The binder covered a surface of a DUF4105 domain-containing protein where exposed phenylalanines on strands and loops lay between an aspartate-rich loop and the start of a helix. Every structure and binding effect described here was computed, not measured.

Target sequence: MGEIFKKRLLLAILMCSLFPLNAQKKTFLEGYIIEKSGDTIQGLIKDRSQEPFVSLYNKVRFKKIDHSRTRKYGPSDILGYGYHGQNFASVPFREESTFFKFRYYSDIATPKTFLRVIQRSKKLVYYEQLVEDDDSSYLDAVPFFHRPNSNEMVRVTQGIFGLRRKQLKAYFSDCPSLLEEITNPETSIKTVPELYEFCIAHCFK

Starting three-helix minibinder: MPWDNPSTRREFRRYMESLRRRMREKGASEREAVRALIAEEDDEEFIRAFLEWLAEEHGETEYIRIYEEILAE

Backbone model:
Amino acid sequence: MGEIFKKRLLLAILMCSLFPLNAQKKTFLEGYIIEKSGDTIQGLIKDRSQEPFVSLYNKVRFKKIDHSRTRKYGPSDILGYGYHGQNFASVPFREESTFFKFRYYSDIATPKTFLRVIQRSKKLVYYEQLVEDDDSSYLDAVPFFHRPNSNEMVRVTQGIFGLRRKQLKAYFSDCPSLLEEITNPETSIKTVPELYEFCIAHCFK
Amino acid sequence: MPWDNPSTRREFRRYMESLRRRMREKGASEREAVRALIAEEDDEEFIRAFLEWLAEEHGETEYIRIYEEILAE
């Protein structure tokens, strides 16, 4: 057996071990919930279906380690959950749409939903709302920033059209550095994470 | 086409519903509705793509024409 054949066989075996042989069994995956007490409970998570299209469950499905019973938790039942490096928080969140104004309320009386947490600090949280699409086999992610003491969030982007500069200007009206940066056509800020880090560095005294 | 992207089509449908609600509930003319869109949305590329989508996918050609007229003022 030649040296080249052995190397190609080893590479093929390695590649197979990195990818599942059967696609996308939508089973429970290792993760956790955070109970209202603040306790983190390890177990198995399933938060979406995948047939015929990906659909996010209103209640996350959870199985404790070494238990057979599946439990379903809505945003009012737990503080959050996570799996596979994704983290979700139960957050007051409601869209209001009035004549091209899309506002997002997050006061304590607002009904809660699960939002994906991308970055968190005491001054600013970066969430994503996962949204189903009519003809998509994936969930779209809509970025939001929330100042924890604010009753509102700001939706950061308009899809492929980039930053919602007018809405960001209004939400961060107390941050002149941000206003100057996002109105500059030659801004170095290209991504939502870069914008988040800029806000952290320049907007909170 | 921008609306080949599913998330863009979803946004355009939301804006179309908002447009139709303004005209129905406020009695706004097509011109008044386009001015309201311009006042609330500062992304010219988005506005143009949305109004072009209305023309091409829904046969509603007046809004992009009105937009061009307003820009020419």

Each mutant was built on, and compared with, the best design so far, called the reference.

## Mutant 1

Against the target, the Pro6Gln, Tyr15Arg, Ser18Arg form was predicted to perform far worse than the reference. It could not be placed reliably. Originally, binder Pro6 touched target Asp133, Tyr15 lay against Phe100 and Phe102 and hydrogen-bonded to Gln158, and Ser18 hydrogen-bonded to the backbone of Phe99 and Phe100. Two long cations may have suited this aromatic patch poorly, though no replacement was tested alone.

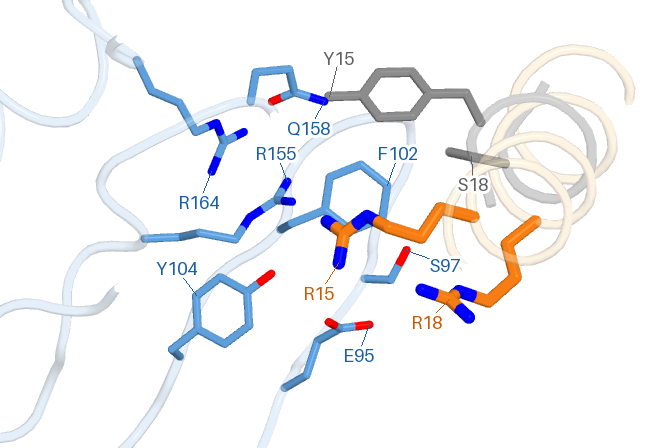
Tyr15Arg and Ser18Arg overlaid on the earlier pose near target Phe102, Tyr104 and Gln158, with old side chains gray, new ones orange and target residues blue. Throughout, dashed lines are the polar contacts of just the one model drawn; some don't hold up in repeat predictions, and the text doesn't count them.

## Mutant 2

What Asp42Gly did was boost predicted binding. In a binder loop, Asp42 had only grazed target Arg165 and Lys166, and glycine made no lasting contact. Elsewhere, binder Ser7 gained a hydrogen bond to Tyr138 and Arg9 a salt bridge to Asp134, while Arg21 lost its bond to Ser97. Glycine's flexibility may have let the helices settle better. This became the reference.

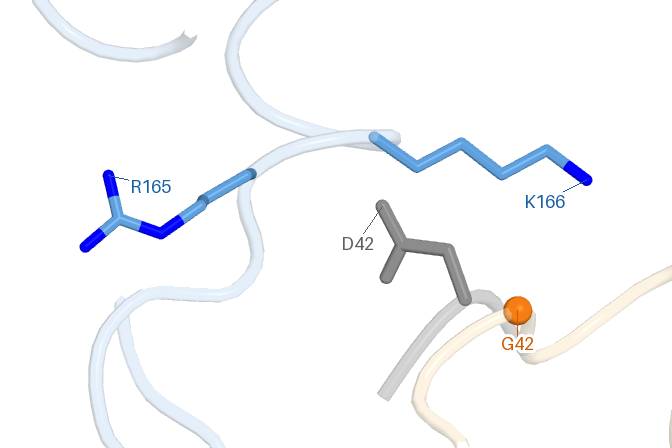
Asp42Gly beside target Arg165 and Lys166.

## Mutant 3

Our calculations indicated that Ser18Ala, Ala33Lys and Glu45Gln together disfavored complex formation. Without its hydroxyl, binder residue 18 lost its hydrogen bond to the target's Phe100 backbone and rested on Phe102 instead. Lys33 reached Phe100, and Gln45 stayed against Phe161. The binder shifted, gaining contacts through Trp3 but losing those just acquired by Ser7 and Arg9. The serine may have helped fix the first helix in place.

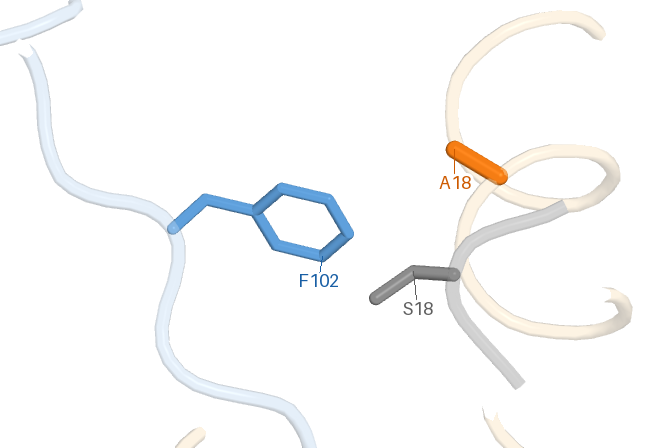
Ser18Ala near target Phe102, with the old binder overlaid on the new pose.

## Mutant 4

With Pro6Thr, Ala39Ser and Glu41Asp, the binder was predicted to hold the target far less firmly. Binder Pro6 had touched target Asp133 and Asp135, whereas threonine touched only Asp133. Ser39 kept the backbone hydrogen bond to Lys166, and Asp41 gained a bond to Gln158. Ser7 and Arg9 again lost their links to Tyr138 and Asp134. Proline's rigidity may have steadied the start of the first helix, but these small changes did not fully explain the drop.

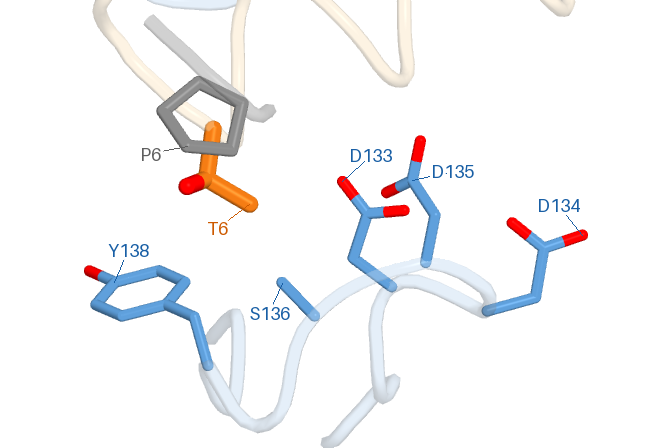
Pro6Thr beside target Asp133, Asp134 and Asp135.

## Mutant 5

The Glu11Tyr, Asp43Glu, Phe46Asn form performed far worse than the reference in the prediction. No dependable binding position emerged. Binder Glu11 had paired with target Arg155 and hydrogen-bonded to Gln158, Phe46 had rested on Gln158 and Phe161, and Asp43 had only brushed Phe161. Losing either the charge pair or the aromatic packing could have been costly.

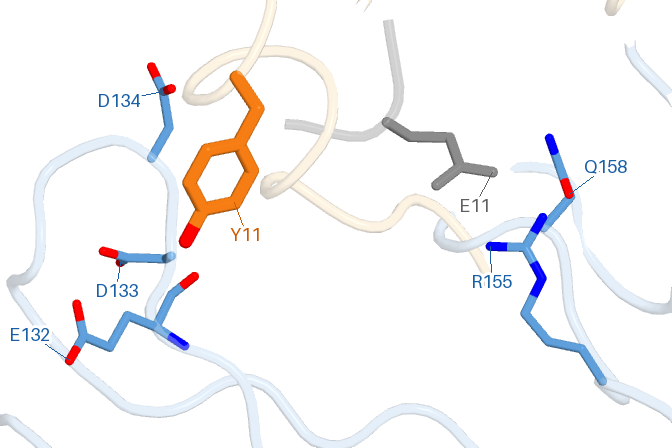
Glu11Tyr overlaid on the earlier pose near target Arg155 and Gln158.

## Mutant 6

The predicted effect of Thr8Val, Arg22Leu and Ala39Arg was to boost binding. On the binder's first helix, Val8 added target Ile160 to threonine's contact with Phe161, and Leu22 covered Phe99 and Phe100 where arginine had met only Phe99. Arg39 kept the backbone bond to Lys166, and Glu41 replaced Glu11 as Gln158's hydrogen-bond partner. Nonpolar side chains plausibly matched both hydrophobic patches better. All three replacements were carried forward.

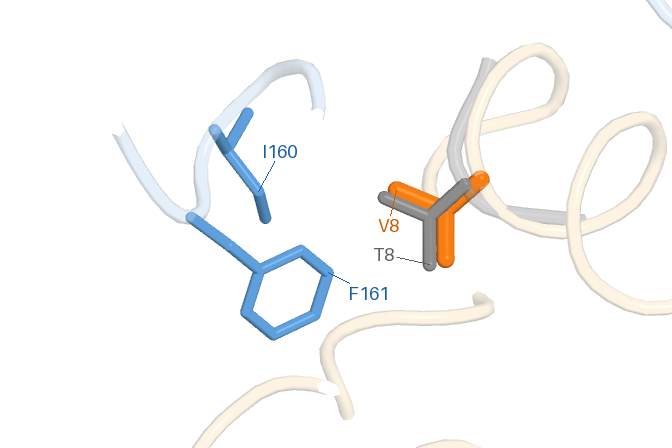
Thr8Val against target Ile160 and Phe161.

## Mutant 7

Calculations indicated that Ala33Val, Glu41Asn and Asp43Asn favored complex formation. On the binder's second helix, Val33 filled out a marginal contact with target Phe100. Asn41 gave up glutamate's salt bridge to Arg164, kept the bond to Gln158 and added a backbone hydrogen bond with Gln167. In the following loop, Asn43 hydrogen-bonded to the backbone of Phe161 and Leu163, which aspartate had barely reached. An amide can donate hydrogen bonds where a carboxylate cannot, which may have helped. The three together formed the new reference.

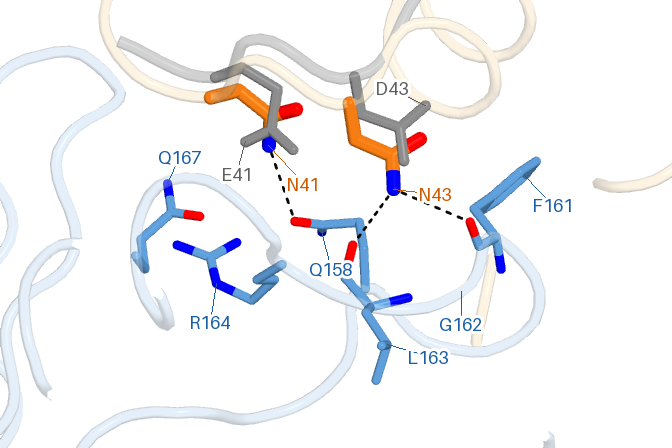
Glu41Asn and Asp43Asn near target Gln158, Phe161, Leu163 and Gln167.

## Mutant 8

With Lys26Arg, the modelled binder held the target about as firmly. Both long, basic side chains lay against target Phe99, so the head group seemed to matter little. Lys26 stayed.

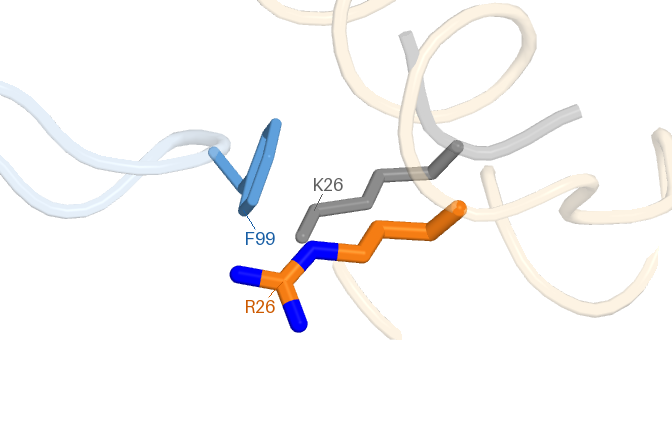
Lys26Arg beside target Phe99.

## Mutant 9

Against the target, the Val8Pro, Arg9Tyr, Leu22Met form was predicted to fare far worse than the reference. Binder Pro8 lost target Ile160, Met22 lost Phe100, and Tyr9 made no steady contact in place of arginine's salt bridges to Asp134 and Asp135. Pro2 and Pro6 also lost contacts. Proline lacks a backbone NH and may have distorted the first helix, though its effect was not isolated.

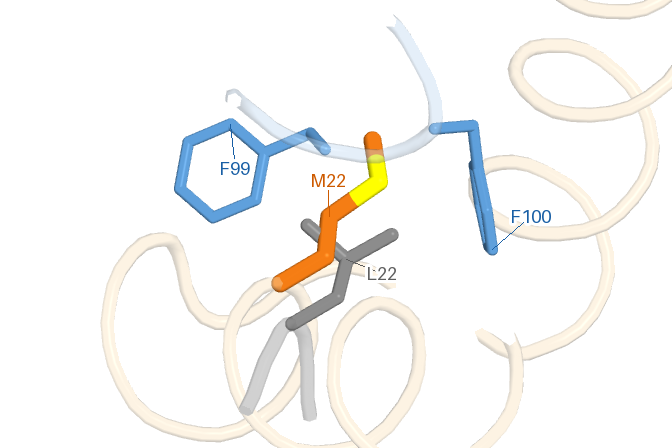
Leu22Met beside target Phe99 and Phe100.

## Mutant 10

Leu22Phe, Lys26Arg and Glu45Ala left predicted binding about as it was. Binder Phe22 kept target Phe99 but lost Phe100, Arg26 stayed on Phe99, and residue 45 remained barely within reach of Phe161. Pro6 also lost contacts with the acidic loop. Leucine's second contact thus appeared dispensable in this combination, and the reference stood.

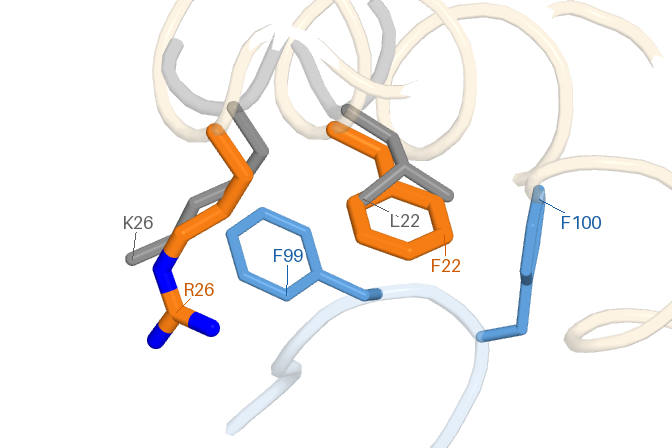
Leu22Phe and Lys26Arg near target Phe99 and Phe100.

## Mutant 11

Our calculations indicated that Arg9Phe was roughly neutral toward complex formation. The binder lost this residue's salt bridges to target Asp134 and Asp135, along with Pro6 contacts, while Ser7 gained a hydrogen bond to Asp140. Exposed salt bridges compete with water and may have contributed little. This also made Arg9Tyr a less likely cause of mutant 9's decline. Arg9 was retained.

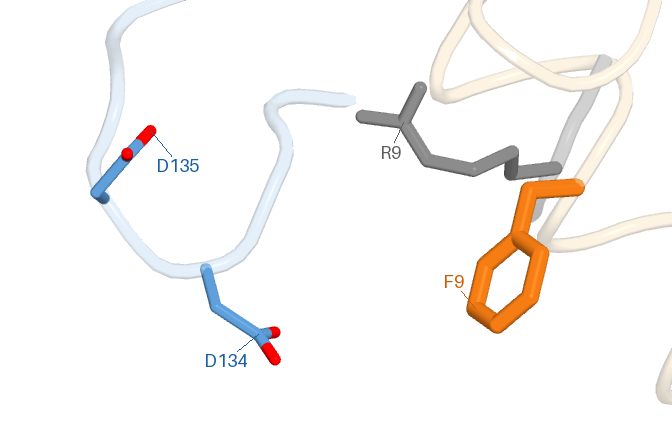
Arg9Phe near target Asp134 and Asp135.

## Mutant 12

With Arg14Lys, the binder was expected to hold the target about as firmly. Like arginine, lysine paired with target Glu95, lay on Phe102 and sat near the like-charged Arg155. Either cation seemed to serve, and the reference was unchanged.

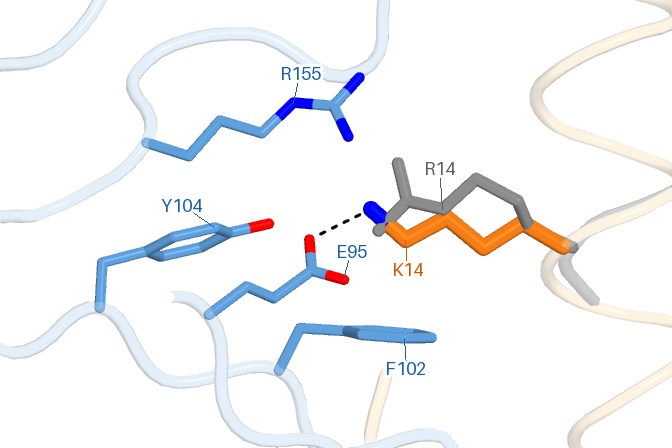
Arg14Lys among target Glu95, Phe102, Tyr104 and Arg155.

## Mutant 13

The Leu37Glu form performed worse than the reference in the calculation. Glutamate still touched target Phe100, but put a charge where leucine had offered a nonpolar surface, probably at a cost in desolvation. Binder Asn41 lost its bond to Gln158, and Arg10 traded Glu132 for Asp140.

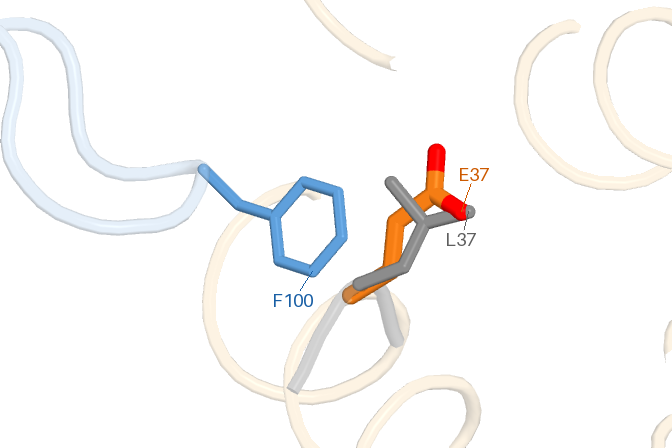
Leu37Glu against target Phe100.

## Mutant 14

What Ser7Ala, Leu37Val and Asn41Lys did was reduce predicted binding. Binder Ala7 could not hydrogen-bond to target Tyr138. The shorter Val37 still met Phe100, but Leu22 no longer did. Lys41 kept the Gln158 bond, lost the backbone bond with Gln167 and brought positive charge near Arg164. Any of these could have contributed.

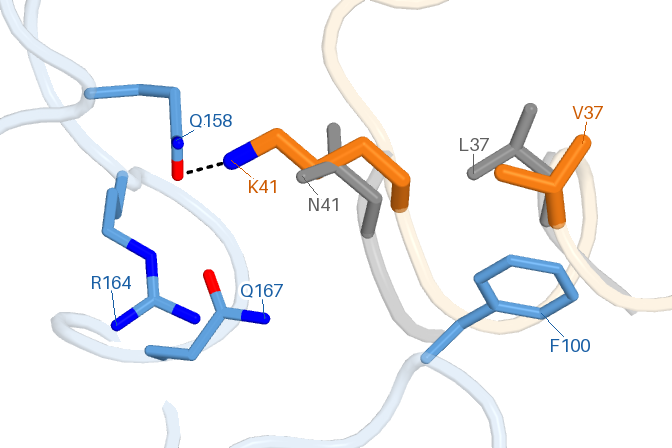
Asn41Lys and Leu37Val near target Phe100, Gln158, Arg164 and Gln167.

## Mutant 15

Calculations indicated that Arg14Tyr, Arg39Asn and Phe46Leu strongly disfavored complex formation. Binder Tyr14 stayed on target Phe102 but lost the salt bridge to Glu95, which lysine had preserved. Asn39 kept the backbone bond to Lys166, Leu46 still touched Gln158 and Phe161, and Pro6 lost contact with Asp134 and Asp135. The missing cation or the smaller side chain at 46 may have been responsible.

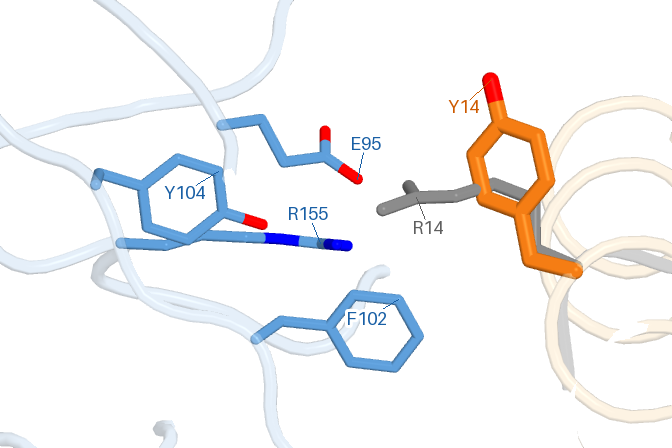
Arg14Tyr among target Glu95, Phe102, Tyr104 and Arg155.

## Mutant 16

With Arg10Lys, the binder was predicted to hold the target about as firmly. Lysine kept the hydrogen bond to the target's Glu132 backbone but lost arginine's packing on Val131 and Asp134, which apparently counted for little. It was not adopted.

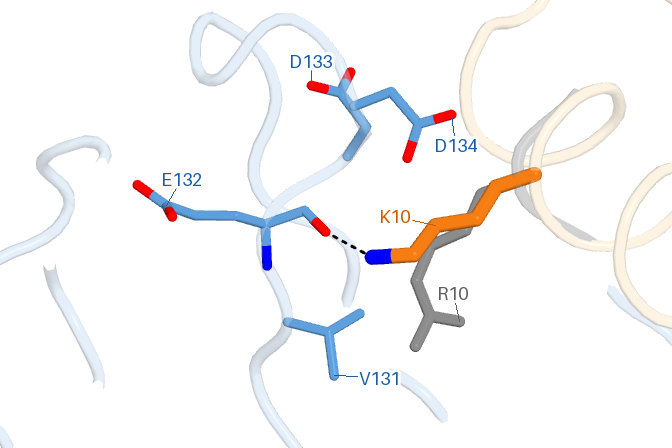
Arg10Lys near target Val131, Glu132 and Asp134.

## What the predictions favored

The best design was mutant 7, carrying Thr8Val, Arg22Leu, Ala33Val, Ala39Arg, Glu41Asn, Asp42Gly and Asp43Asn. It was predicted to bind far better than the starting design, with a confidently modelled interface.

Final sequence: MPWDNPSVRREFRRYMESLRRLMREKGASEREVVRALIRENGNEEFIRAFLEWLAEEHGETEYIRIYEEILAE

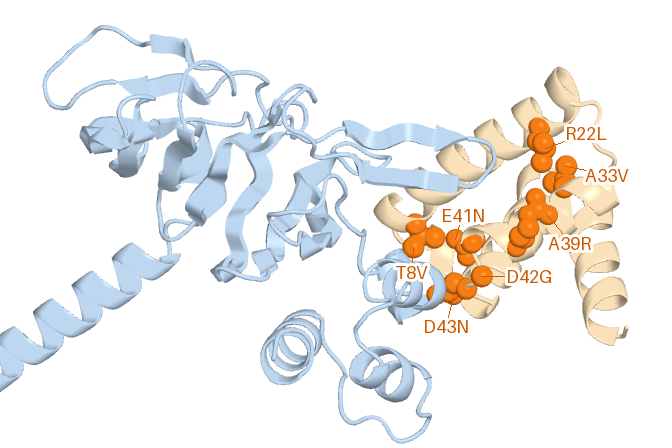
The final complex, with the target pale blue, the binder pale orange and side chains differing from the start as orange spheres.

The predictions favored mostly nonpolar cover for two target patches: binder Tyr15, Leu19, Leu22, Val33 and Leu37 around Phe99, Phe100 and Phe102, and Val8, Phe12 and Phe46 around Ile160 and Phe161. They also favored glycine at binder position 42, flanked by asparagines hydrogen-bonding to target Gln158 and the nearby backbone. Binder Pro6, Ser7, Ser18, an acid at 11 facing Arg155 and a cation at 14 facing Glu95 appeared worth keeping, although, like most of these preferences, that rested on combined replacements.

Binder positions 10, 14 and 26 accepted either lysine or arginine, and the salt bridges from position 9 were expendable. The clearest thing to avoid was an acid at 37, against target Phe100. Proline at 8, arginines at 15 and 18, lysine at 41 and smaller side chains at 46 were suspect, each appearing only in combinations predicted to bind less well.